# Designing a minibinder against a CopG family ribbon-helix-helix protein

The target is a CopG family ribbon-helix-helix protein from Dadabacteria bacterium.

Target sequence: MASERKDKLVSLRLPPSHYNYLRSCAREKRITLSEFMRTIIEKDQKESGDNEPTLAEVIIYLRKLTDSQRGELLDRIEGSEKRRITSFINDVISREPDIKGKKLCMVVSKELNLPVTLDLRRKVYLRLKSFRRKKKLVEGLENKY

Starting binder: MSEKKERYEEAAEALLEALEEDPDPEEAIQAFAEAFDEMDDEDDEIVELFFEVLDQLNEEQLEILEEALQELYEKQ

In silico complex, binder last:
Amino acid sequence: MASERKDKLVSLRLPPSHYNYLRSCAREKRITLSEFMRTIIEKDQKESGDNEPTLAEVIIYLRKLTDSQRGELLDRIEGSEKRRITSFINDVISREPDIKGKKLCMVVSKELNLPVTLDLRRKVYLRLKSFRRKKKLVEGLENKY
Amino acid sequence: MSEKKERYEEAAEALLEALEEDPDPEEAIQAFAEAFDEMDDEDDEIVELFFEVLDQLNEEQLEILEEALQELYEKQ
Repeated sequence: MASERKDKLVSLRLPPSHYNYLRSCAREKRITLSEFMRTIIEKDQKESGDNEPTLAEVIIYLRKLTDSQRGELLDRIEGSEKRRITSFINDVISREPDIKGKKLCMVVSKELNLPVTLDLRRKVYLRLKSFRRKKKLVEGLENKY
Repeated sequence: MSEKKERYEEAAEALLEALEEDPDPEEAIQAFAEAFDEMDDEDDEIVELFFEVLDQLNEEQLEILEEALQELYEKQ
């Protein structure tokens, strides 16, 4: 009886690409992420045995957390996602220093499964500008000697 | 190449003027989106100008711009 209450909050720790995928799926179905996750859990519990790690097992574990602990995990996931996007942008620039910003946006969008929004574009161009300014400074110092 | 830089500057200036004078600047926003999509990102002055223009758009205007940029992206 207590396990059937739908008012309990559950927080998940997921790789950011999985999180973004799940959000996109929920948006396509015009339901909340929570409702979408509940549907997946119900189907997975029906079909899965005890053999493999499942999303349902992760969610059940997280149900044991307090409301405060769940809120903290959501905040960490959001912060971790922002840091992961920035780190990935910097990694691509390091491998392809001459990459154009438009192509970099496409690469980031494709690899991280993110929409090409103005916010993503702003992040990309900020990183490119920072990298190019640093490169010019280093080259200027080396040429003096 | 100075022709491209001049085109980018003209698109930005046209949008800024439309924001002050035109109650429905959608056409200017779409022209700006095309310039933004083709922007030479090695020219810091143009990049800075374009993002300064973005900071002057309201939420509705930004949505129009994002939709236009998304359509251009999908054609590639």

All structures and binding effects here are computed estimates, and it would take experiments to confirm them.

## The central loop and the flanking helices

Trial 1 changes the binder's F to M at position 36, E to L at position 42 and Y to W at position 73. F36, in helix 2, grazes the target's L118, R121 and Y125. E42, in the loop after that helix, forms a salt bridge with target K100, while Y73, in helix 4, rests on target M106 and V116. Together the changes are predicted to diminish binding, so the starting design remains the current lead. The variant has no reliable pose, and the loss cannot be assigned to any one change.

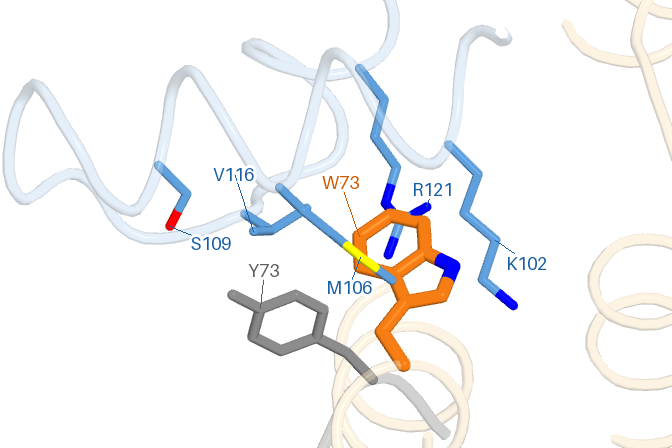
Y to W at position 73 near target K102, M106 and V116, with the old side chain gray, the new one orange and target residues blue. In every panel, a dashed line is a polar contact in that particular model; some don't hold up in repeat predictions, and the text doesn't count them.

Trial 2 changes F to Q at position 51, E to A at position 66 and L to Y at position 69. F51, in helix 3, lies against the target's R122 and Y125. In helix 4, E66 touches target L118 and hydrogen bonds to its backbone, and L69 leans on target R121. The result is a predicted loss, with no dependable placement of the binder. Giving up an aromatic ring, removing a hydrogen-bonding side chain and adding bulk at position 69 could each contribute.

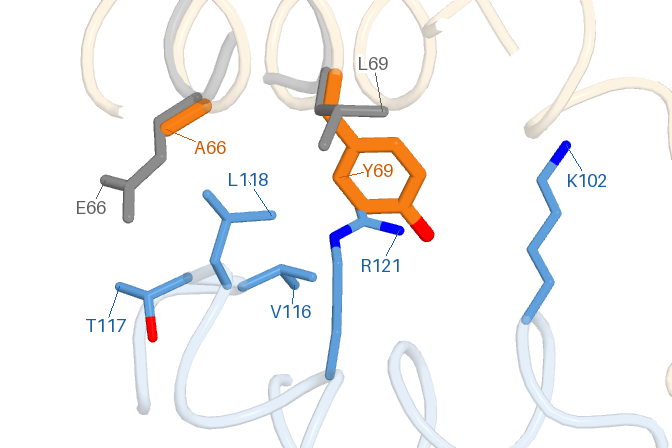
L to Y at position 69 and E to A at position 66, near target T117, L118 and R121.

Trial 3 changes F to H at position 36, F to Q at position 51 and L to I at position 65. Both phenylalanines reach the target's Y125, and L65 sits against target L118. This set is predicted to diminish binding, and its pose is uncertain. Making both positions more polar may leave the target's tyrosine without good nonpolar partners, though the isoleucine could matter too.

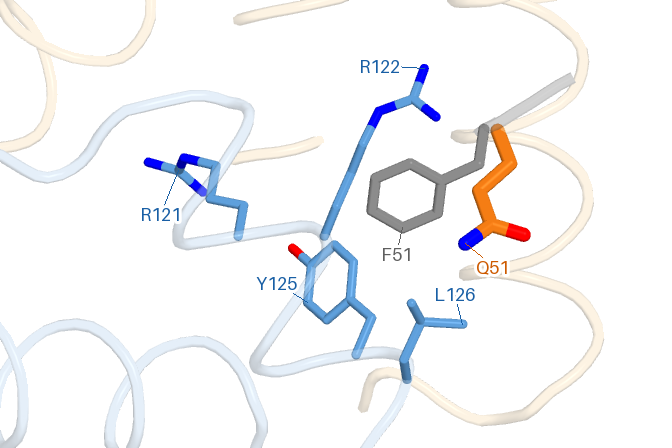
F to Q at position 51, beside target R122, Y125 and L126.

Trial 4 changes E to V at position 38, E to L at position 42 and Y to W at position 73. E38, in helix 2, has no lasting contact with the target. E42 pairs with target K100, and Y73 touches target M106 and V116. The combination is predicted to boost binding, and all three changes enter the current lead.

L42 gives up the salt bridge but nestles against the target's G101 and Y125, and its backbone hydrogen bonds to target R132. The larger ring of W73 extends its reach to target K102 and C105, while V38 stays off the interface. Nearby, binder F36 settles onto target Y125 as binder M39 and D41 leave it. Better nonpolar coverage is a plausible reason for the gain. Since L42 and W73 also appear in trial 1, the different outcome points to keeping F36, adding V38, or both.

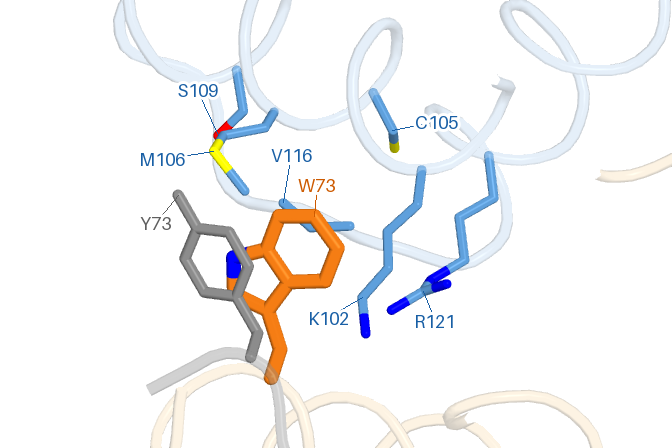
Y to W at position 73, among target K102, C105, M106 and V116.

## Around the loop between helices 2 and 3

Trial 5 changes D to E at position 44, early in helix 3, where the aspartate only brushes the target's K129 and R133. A large predicted loss follows, and no trustworthy pose emerges. The charge is unchanged, and such light contacts do not explain the size of the effect. One possibility is that the shorter aspartate, which often stabilizes the start of a helix, helps shape this turn.

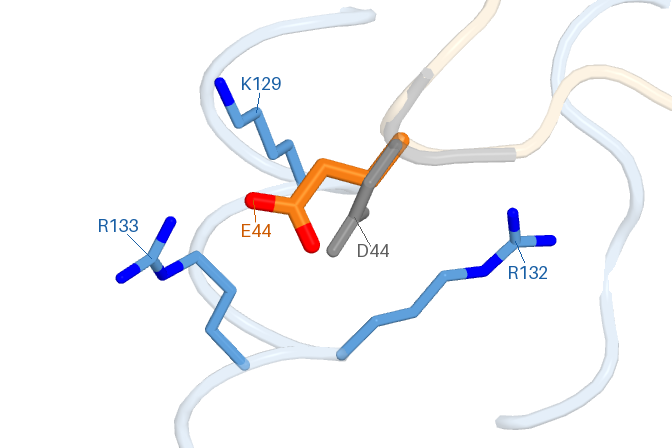
D to E at position 44, near target K129, R132 and R133.

Trial 6 changes D to G at position 37. D37 holds the target's K102 through a salt bridge and a hydrogen bond from its own backbone. The change is predicted to diminish binding sharply, leaving the complex poorly defined. Glycine cannot make the salt bridge, and its flexibility may also loosen the end of helix 2.

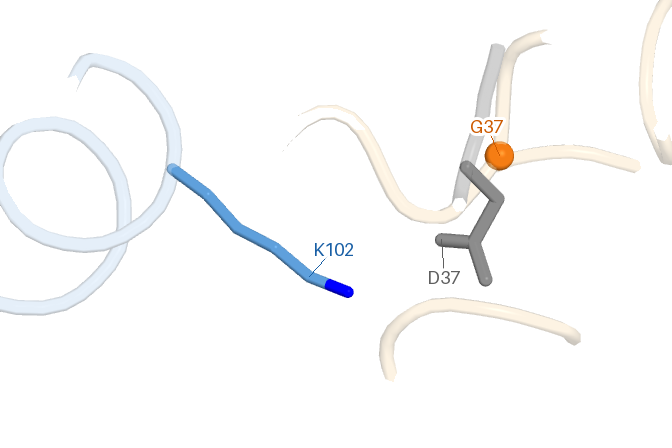
D to G at position 37, next to target K102.

Trial 7 changes M to R at position 39, a loop residue that only just reaches the target's K102. Here the outcome is a large predicted loss, with no settled pose. This face of the target is rich in lysine and arginine, so an added positive charge may be repelled. The methionine could also be supporting the binder's own loop.

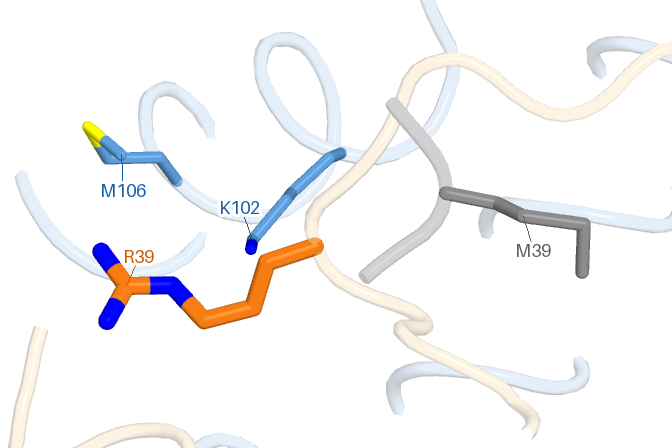
M to R at position 39, near target K102 and M106.

Trial 8 changes L to F at position 42, L to I at position 69 and Q to E at position 76. L42 fits against the target's G101 and Y125, with a backbone hydrogen bond to target R132. L69 contacts target R121, and the terminal Q76 hydrogen bonds to target K102. Binding is predicted to diminish greatly, and the binder cannot be placed with confidence. Phenylalanine may be too bulky for the leucine's spot, but the trial does not separate the three changes.

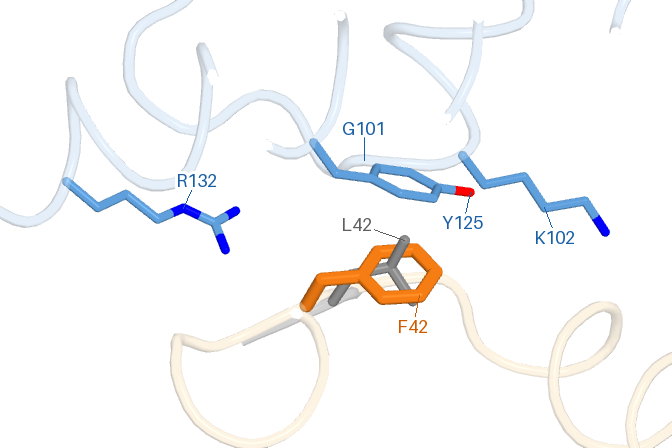
L to F at position 42, beside target G101, Y125 and R132.

Trial 9 changes D to K at position 40, D to E at position 41 and W to Q at position 73. The backbone of D40 hydrogen bonds to the backbone of the target's G101 and K102. D41 touches target K100 and forms a salt bridge with target R132, while W73 covers target K102, C105, M106 and V116. The three bring a large predicted loss and an unresolved pose. Likely contributors are the new lysine facing a basic surface and the removal of tryptophan's broad ring.

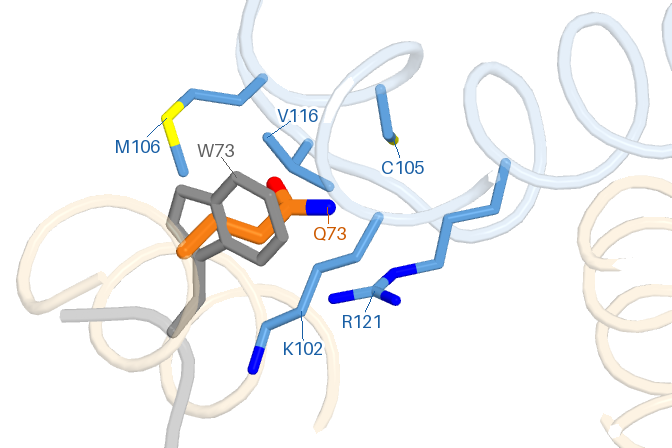
W to Q at position 73, near target K102, C105, M106 and V116.

Trial 10 changes D to E at position 37, D to Y at position 40 and L to E at position 65. D37 pairs with the target's K102, D40 makes its backbone bonds to target G101 and K102, and L65 contacts target L118. The set is predicted to diminish binding severely, and no clear arrangement is found. Glutamate is a poor partner for a leucine, and replacing the aspartates may disturb the loop's shape.

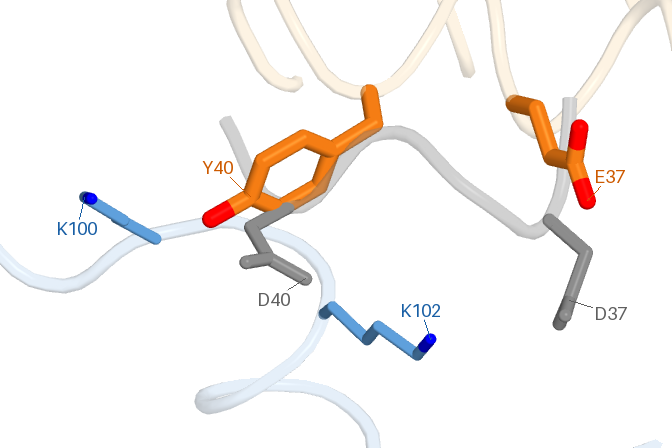
D to Y at position 40 and D to E at position 37, near target K100 and K102.

## The face along target L118 to K129

Trial 11 changes D to K at position 41, F to V at position 50 and F to M at position 51. D41 touches the target's K100 and pairs with target R132. F50 rests on target Y125, and F51 on target R122 and L126. This amounts to a large predicted loss, without a credible pose. The charge reversal would turn attraction to R132 into repulsion, and losing both rings probably thins the packing along helix 3.

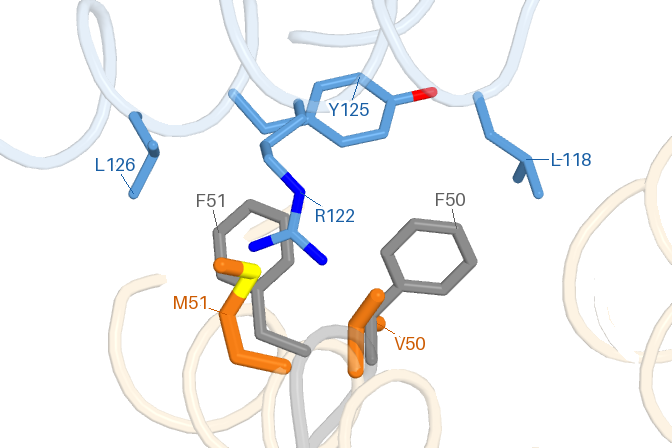
F to M at position 51 and F to V at position 50, near target R122, Y125 and L126.

Trial 12 changes E to G at position 66, L to I at position 69 and Q to H at position 70, all in helix 4. E66 lies against the target's T117 and L118, L69 meets target R121, and Q70 skims target V116. Binding is predicted to diminish steeply, and the pose is unreliable. Glycine removes a contacting side chain and tends to destabilize helices, making it a reasonable suspect, though it is not tested alone.

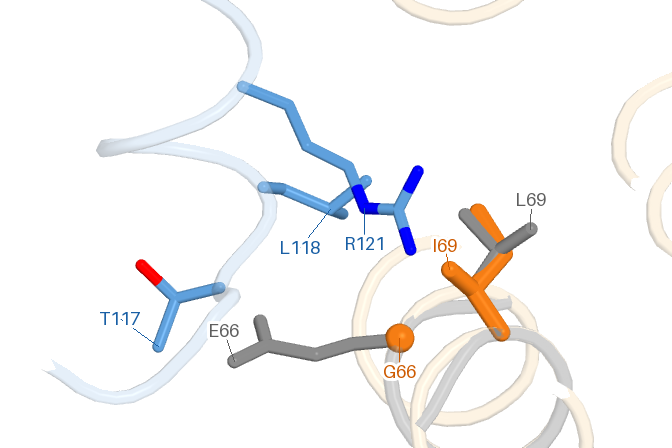
L to I at position 69 and E to G at position 66, near target T117, L118 and R121.

Trial 13 changes V to T at position 47, where helix 3 presses the valine against the target's Y125. The change is predicted to boost binding greatly, and T47 joins the current lead.

Threonine has nearly the same shape as valine, with a hydroxyl in place of a methyl group. It keeps the Y125 contact and also reaches target K129. Around it, binder D44 gains a salt bridge with K129, binder D40 gains one with target K100, and binder D41 hydrogen bonds to the backbone of target G101. Binder L42 loses its contact with G101, and binder F50 leaves Y125. A small polar side chain may suit this border between an aromatic ring and charged residues, letting the nearby acids settle into better positions.

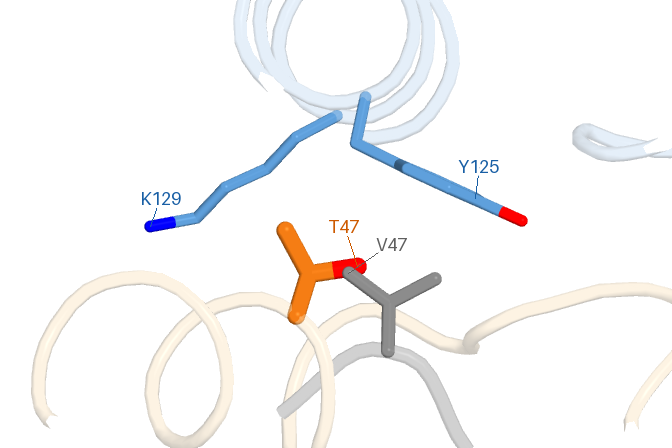
V to T at position 47, beside target Y125 and K129.

Trial 14 changes Y to F at position 8, E to N at position 21 and L to A at position 69. Y8 and E21, in helix 1, make no sustained contact with the target, whereas L69 lies against target R121. The outcome is a predicted gain, and all three changes are carried forward.

F8 and N21 stay away from the target, and A69 only grazes target L118 and R121. Binder D40 picks up a backbone hydrogen bond with target G101, while binder D37 loses its salt bridge to target K102. These contacts offer no clear explanation. Alanine may let helix 4 sit more comfortably, or the helix 1 changes may help the fold.

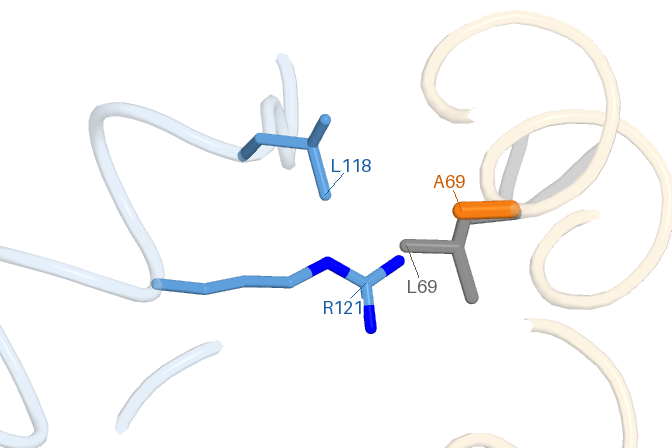
L to A at position 69, near target L118 and R121.

## The basic edges and their surroundings

Trial 15 changes D to E at position 44, F to V at position 51 and Q to N at position 56. D44 now touches the target's K129 and forms a salt bridge with target R133. F51 spans target R122, Y125 and L126, while Q56 has no regular target partner. A large predicted loss results, with the binder's position left in doubt. Glutamate at 44 is already costly alone in trial 5, and shrinking F51 probably adds to the damage.

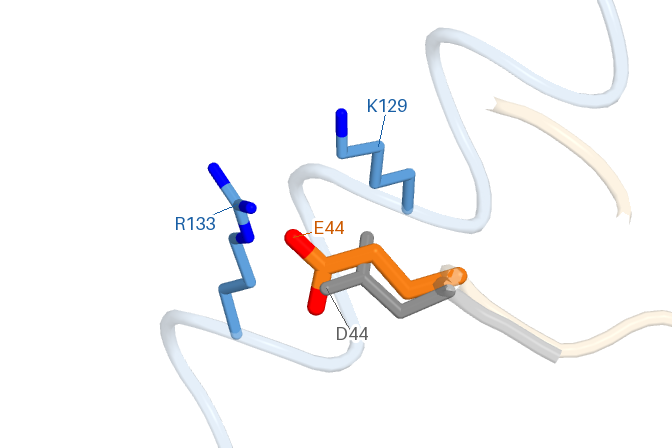
D to E at position 44, near target K129 and R133.

Trial 16 changes D to Q at position 41, W to Y at position 73 and Q to K at position 76. D41 touches the target's K100, hydrogen bonds to the backbone of target G101 and pairs with target R132. W73 covers target K102, M106 and V116, and Q76 hydrogen bonds to K102. These changes are predicted to diminish binding heavily, and no firm pose appears. Removing an acid and adding a lysine likely worsens the charge match, while the smaller ring may cover less surface.

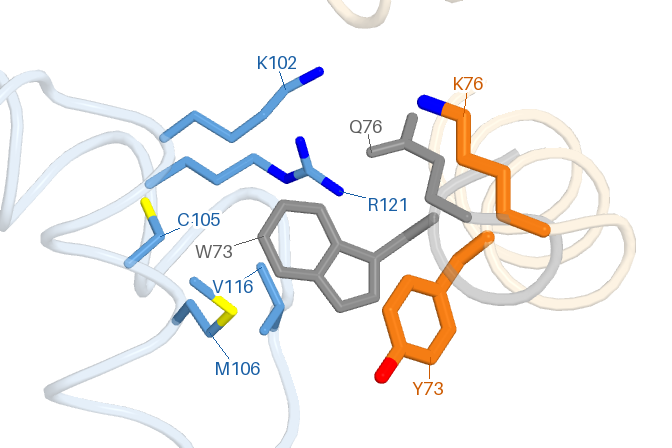
W to Y at position 73 and Q to K at position 76, near target K102, M106 and V116.

Trial 17 changes V to A at position 38, a helix 2 residue with no persistent target contact. It gives a large predicted loss and no convincing pose. Interface contacts cannot account for this. Valine may help hold the neighboring loop in shape, which would fit its presence in trial 4 and its absence in trial 1.

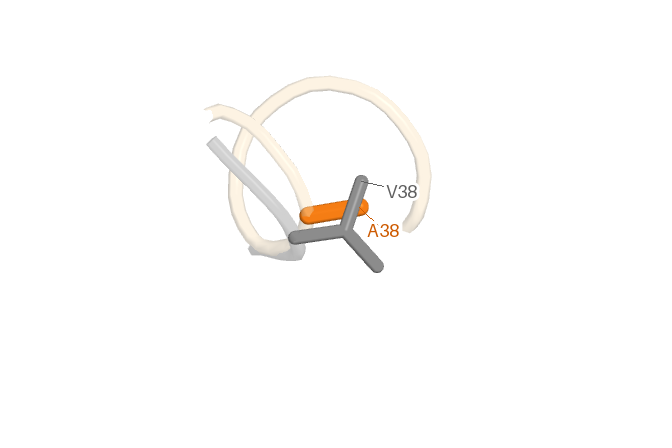
V to A at position 38, with no target residue close enough to be drawn.

## The complete interface

The best design overall comes from trial 14. It carries F8, N21, V38, L42, T47, A69 and W73, has a confidently modelled interface, and shows a large predicted gain over the start.

Final binder: MSEKKERFEEAAEALLEALENDPDPEEAIQAFAEAFDVMDDLDDEITELFFEVLDQLNEEQLEILEEAAQELWEKQ

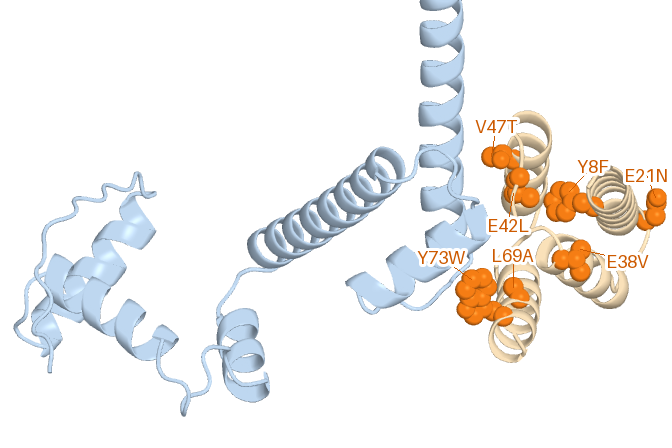
The whole final complex, with the target pale blue, the binder pale orange and side chains that differ from the start as orange spheres.

The predictions favor a binder with a nonpolar center and acidic edges. Binder F36, L42, T47 and F51 surround the target's Y125, and binder L54, L65 and E66 meet target L118. A broad ring at binder position 73 covers target K102, M106 and V116. The best isolated change is the small, polar threonine at position 47.

At the edges, binder D41 pairs with target R132, D44 with target R133, E48 with target K129 and R133, and D55 with target R122. Binder D37 and D40 use their backbones to hold the target's G101 and K102 region, and binder Q76 also hydrogen bonds to K102.

The single changes argue against glycine at binder position 37, alanine at 38, arginine at 39 and glutamate at 44, so even a conservative swap or a residue off the interface can matter. With less certainty, the combined changes argue against replacing F51 or D41, shrinking W73, or adding positive charge near this basic surface. Position 69 appears not to need a large side chain.